# Interface edits in a nanobody against a DUF3168 domain-containing protein

Target, a DUF3168 domain-containing protein from a Planctomycetota bacterium: MATTAEIADAVVAVLASVPGPIPVQAGRSWLPLADLTEMEALRVTVVPAGRTIAPAARDLLVHDHRIEIAVQQRLTSDAATDLDPLEALVERLALHLAHTPLVITGLSWVGAEHAPLVAHEHLNELRQFTSLLVVTYRSWETR

Starting nanobody, numbered sequentially along the chain: QVQLQESGGGLVQPGGSLRLSCAASGTISYINAMGWYRQAPGKERELVASIIGEFVTYYAESVEGRFTISRDNVKNTLYLQMNSLKPEDTAMYYCRDFVTKSWGQGTQVTVSS

All structures and binding outcomes here are predictions, unsupported by affinity measurements.

## I31→R

In the starting design, the initial incumbent, CDR1 residue I31 lay against target E113 and V134. With arginine there, the design was expected to be a far weaker binder. No reliable complex was predicted. Although arginine could pair with E113, the surface at V134 probably favored a compact hydrophobic group.

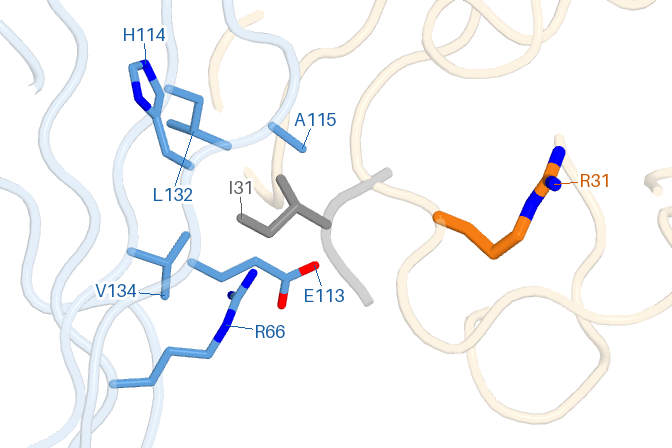
I31→R overlaid on the earlier pose, with the old side chain gray, the new orange, and target residues including E113 and V134 blue. In every panel, a dashed line is a polar contact in that particular model; some don't hold up in repeat predictions, and the text doesn't count them.

## T57→I, Y58→V and K101→N

Before these edits, CDR2 residue T57 had no stable partner, Y58 touched target L36 and L126, and CDR3 residue K101 met target H120. The combination was far inferior by the score, and its placement was uncertain. Valine may have been too short to reach the leucines, but no edit was isolated.

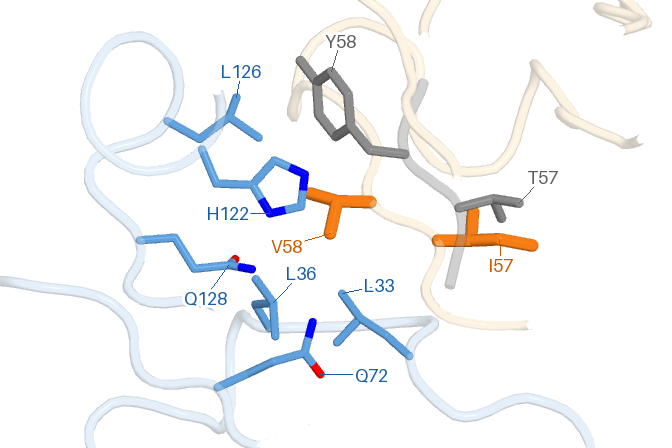
Y58→V and T57→I with target L36, H122 and L126.

## I52→L, V56→T and F98→Y

These conservative edits replaced I52, which touched target P116, H122 and L132; V56, against target P32; and F98, against target E121. A much poorer predicted binder resulted. Without a dependable pose, the reshaping at position 52 could not be separated from the added hydroxyls.

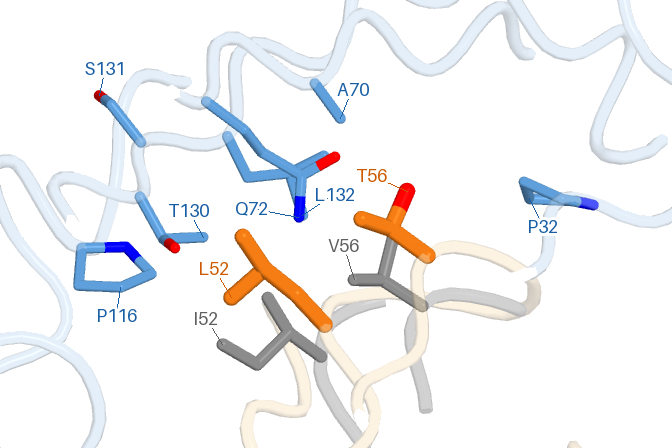
I52→L and V56→T with target P32, P116 and L132.

## F55→T, F98→Y and K101→N

F55 in CDR2 covered target L31, P32, V47 and A49, while F98 and K101 in CDR3 met target E121 and H120, respectively. Replacing all three left the design far inferior by the score. It found no clear binding mode, perhaps partly because threonine covered less of the nonpolar patch.

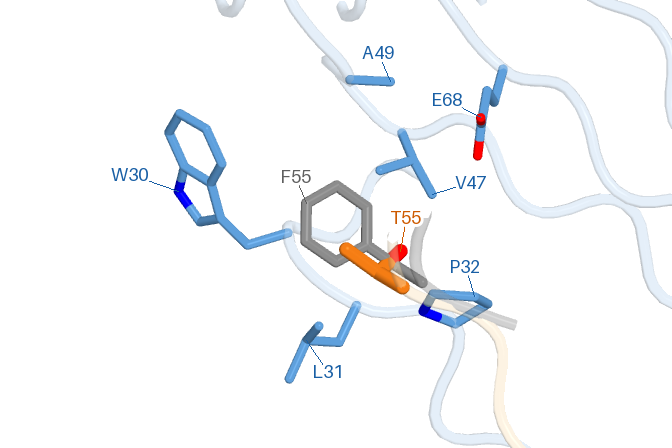
F55→T overlaid on the earlier pose, with target L31, P32, V47 and A49.

## Y58→R

Arginine replaced the CDR2 tyrosine that rested on target L36 and L126. This design was expected to be a much weaker binder than the incumbent. Its contacts were unresolved, but a flexible, charged side chain plausibly suited two leucines less than an aromatic ring did.

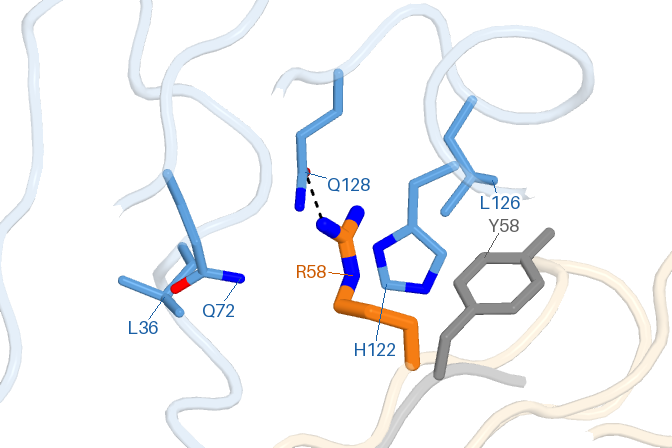
Y58→R with target L36, H122 and L126.

## S50→A, I52→L and E54→L

In CDR2, S50 hydrogen-bonded to target H122, which I52 also touched. E54 contacted target A49, formed a salt bridge with R66, and made a backbone hydrogen bond to E68 despite their like charges. The edited design was a far poorer predicted binder. It could not be placed reliably, possibly because alanine and leucine offered no polar side-chain bonds.

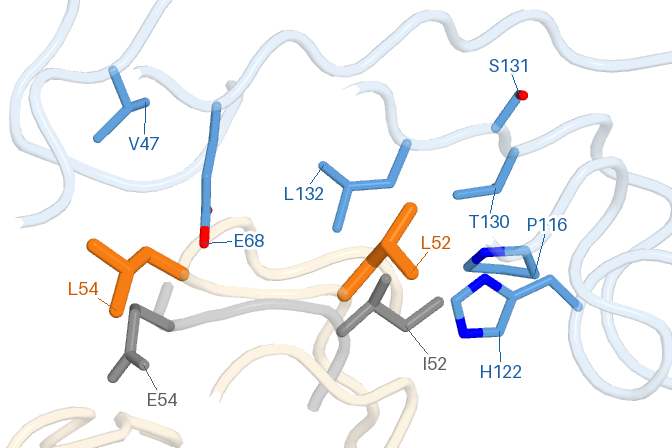
I52→L and E54→L with target E68, P116, H122 and L132.

## S50→G, G53→K and R96→T

S50 bonded to target H122, G53 grazed target E68 and L132, and CDR3 residue R96 formed a salt bridge with target E121. By the score, the design replacing them was greatly inferior. No convincing pose emerged; lost polar bonds and crowding by lysine were both possible causes.

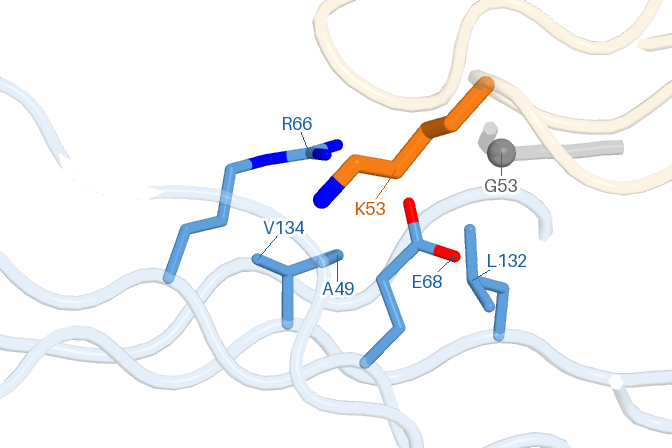
G53→K overlaid on the earlier pose, with target R66, E68 and L132.

## R96→Y

This edit exchanged only the arginine paired with target E121. The tyrosine design was expected to be a far weaker binder. Its orientation was uncertain, consistent with a need for the salt bridge, which a neutral ring cannot form.

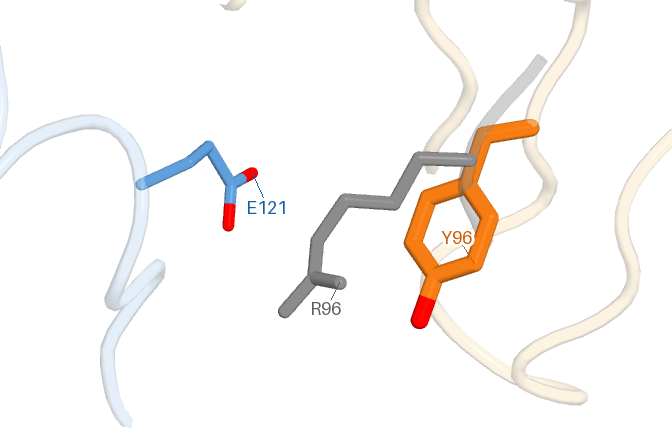
R96→Y with target E121.

## Y58→P

Proline took the place of the ring lying against target L36 and L126. The result was a much poorer predicted binder, with no trustworthy pose. Proline removed both the aromatic surface and a backbone hydrogen-bond donor, and may also have distorted the nanobody locally.

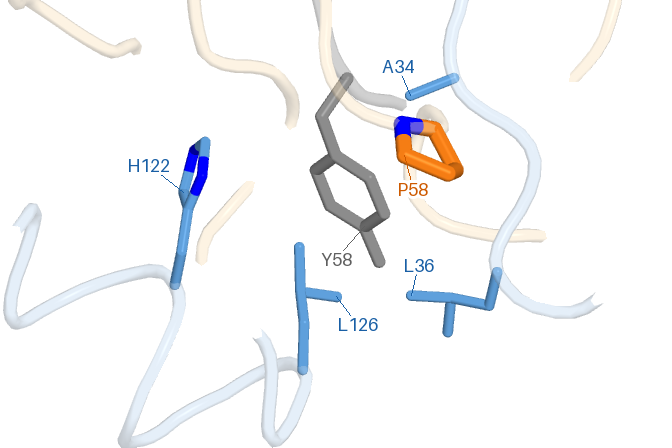
Y58→P with target A34, L36 and L126.

## I31→E, E54→N and R96→Y

The edits spanned all three CDRs, altering I31 beside target E113 and V134, and the salt-bridge partners of target R66 and E121. This design was far inferior by the score and lacked a settled interface. R96→Y alone had sufficed for such a loss; repulsion between the new glutamate and target E113 may have contributed.

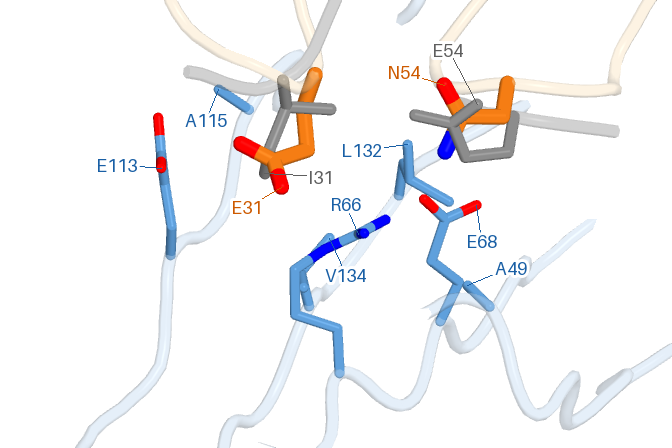
E54→N and I31→E with target R66, E68, E113 and V134.

## F55→G

Glycine removed the side chain that covered target L31, P32, V47 and A49. A much weaker binder was expected. The complex was poorly defined, perhaps because the patch was vacated and CDR2 became more flexible.

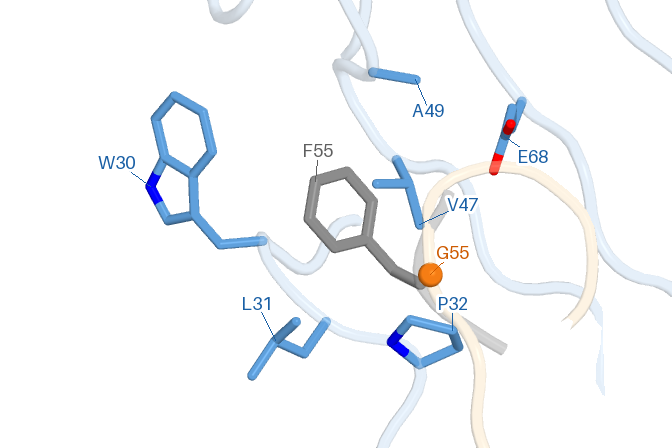
F55→G overlaid on the earlier pose, with target L31, P32, V47 and A49.

## G53→S

Serine added a small side chain where CDR2 only brushed target E68 and L132. The design was a far poorer predicted binder and had no reliable placement. Those slight contacts did not explain the loss; the loop may have needed a backbone conformation most accessible to glycine.

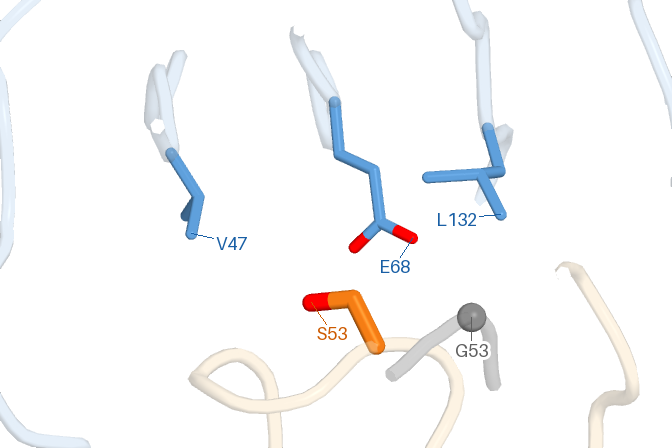
G53→S with target V47, E68 and L132.

## Y58→L

Leucine replaced the tyrosine facing target L36 and L126. It was far inferior by the score, so the starting design remained the incumbent. No firm contacts could be assigned. Alongside the other replacements here, this suggested that tyrosine's reach or flat ring mattered beyond hydrophobicity.

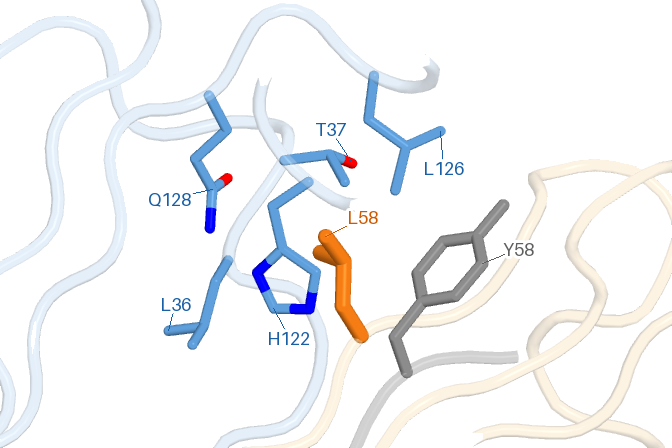
Y58→L with target L36, H122 and L126.

## F55→S, T57→I and K101→G

F55 occupied the nonpolar patch around target P32 and V47, T57 had no lasting contact, and K101 touched target H120. With these edits the design was expected to be a stronger binder, and it became the incumbent.

S55 still touched target P32 and V47 and gained backbone and side-chain hydrogen bonds to the target strand residue E68. I57 grazed target A34, G101 had no steady partner, and E54 no longer formed its salt bridge. The new bonds may have compensated for the missing ring, as glycine, without a hydroxyl, apparently could not. However, no edit was isolated, and threonine, which also carries a hydroxyl, had fared badly with different accompanying edits.

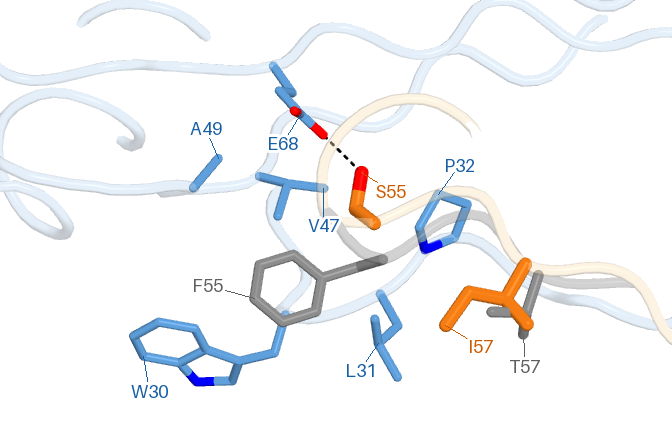
F55→S and T57→I with target P32, V47 and E68.

## N32→I, G53→E and E54→F

In the new incumbent, CDR1 residue N32 had no consistent contact, G53 skimmed target E68 and L132, and E54 touched target A49 and E68, with a backbone bond to the latter. Editing all three gave a much poorer predicted binder, without a credible pose. Losing glycine and bringing another acid near target E68 were plausible causes.

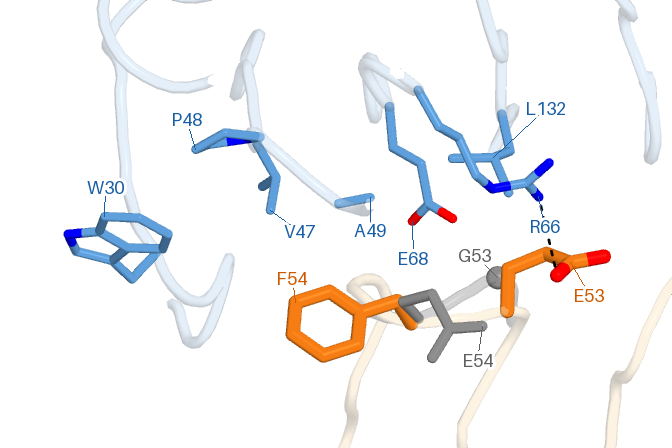
E54→F and G53→E with target A49, R66, E68 and L132.

## I52→L

The incumbent's I52 rested against target P116 and L132, and leucine shifted its branch point outward. This design was superior by the score and became the incumbent.

L52 only lightly contacted target E68, A119, H122, T130 and L132. Elsewhere, binder Y30 gained packing against target R66 and V134, and binder I31 against E113, while binder A33 and E54 lost packing with P116 and E68, respectively. The benefit may therefore have come from CDR1 settling closer. Earlier losses involving I52→L presumably reflected the accompanying edits or the different background.

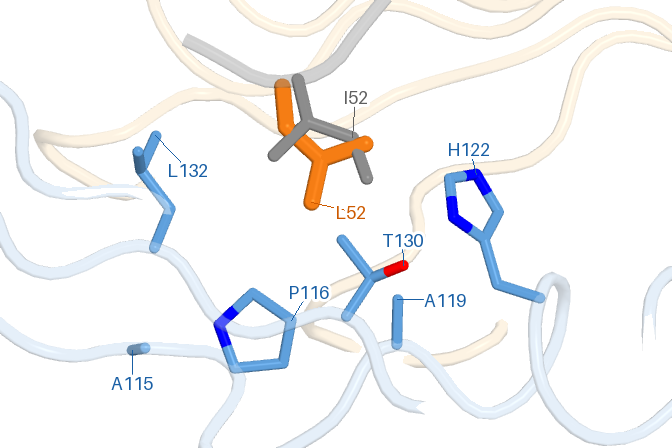
I52→L with target P116, A119, H122, T130 and L132.

## E54→L, S55→N and F98→L

E54 and S55 touched target R66 and V47, respectively, and both hydrogen-bonded to target E68; F98 lay against target E121. Their replacement was expected to give a far weaker binder, and the incumbent stood. No dependable complex emerged. Disturbed bonding to E68 was one possible cause, and loss of the CDR3 ring another.

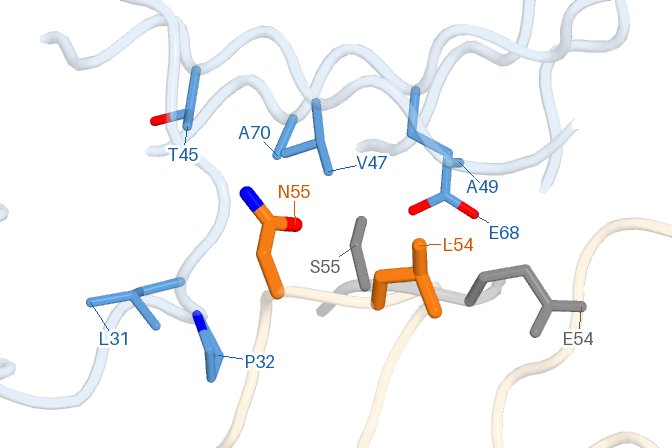
S55→N and E54→L with target V47, A49 and E68.

## The final design and what the predictions favored

The best design carried I52→L, F55→S, T57→I and K101→G. It was a far better predicted binder than the start, with a confidently modelled interface.

Final sequence: QVQLQESGGGLVQPGGSLRLSCAASGTISYINAMGWYRQAPGKERELVASILGESVIYYAESVEGRFTISRDNVKNTLYLQMNSLKPEDTAMYYCRDFVTGSWGQGTQVTVSS

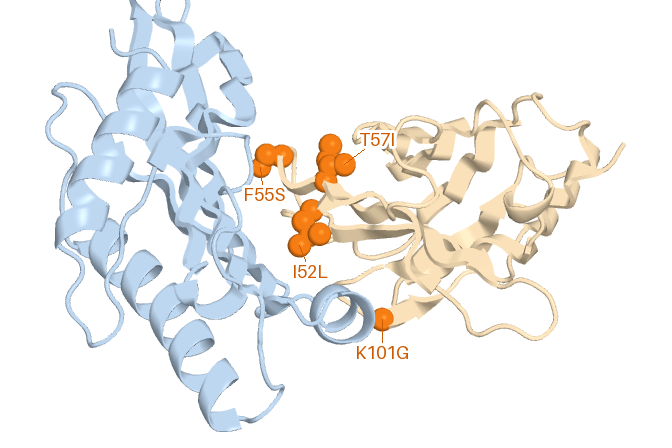
The final complex, with the target pale blue, the binder pale orange and side chains differing from the start as orange spheres.

Along the target's strands, the predictions favored a hydrophobic binder residue at 31 against E113 and V134, glycine at 53, and, together with I57 and G101, serine at 55 bonding to target E68. In that background, leucine was preferred to isoleucine at 52. On the helical side, they favored binder R96 paired with target E121 and aromatic Y58 against target L126.

Binder Y30, hydrogen-bonded to target R66 and T136, and framework Y37 and L47, against target E125, also carried the modelled interface but were never edited. Binder S50, E54 and F98 contacted target H122, E68 and E121, respectively, but were changed only in combinations, leaving their individual importance uncertain.

The predictions argued against charge at binder position 31, any tested side chain at 53, glycine at 55, nonaromatic residues at 58 and loss of the positive charge at 96.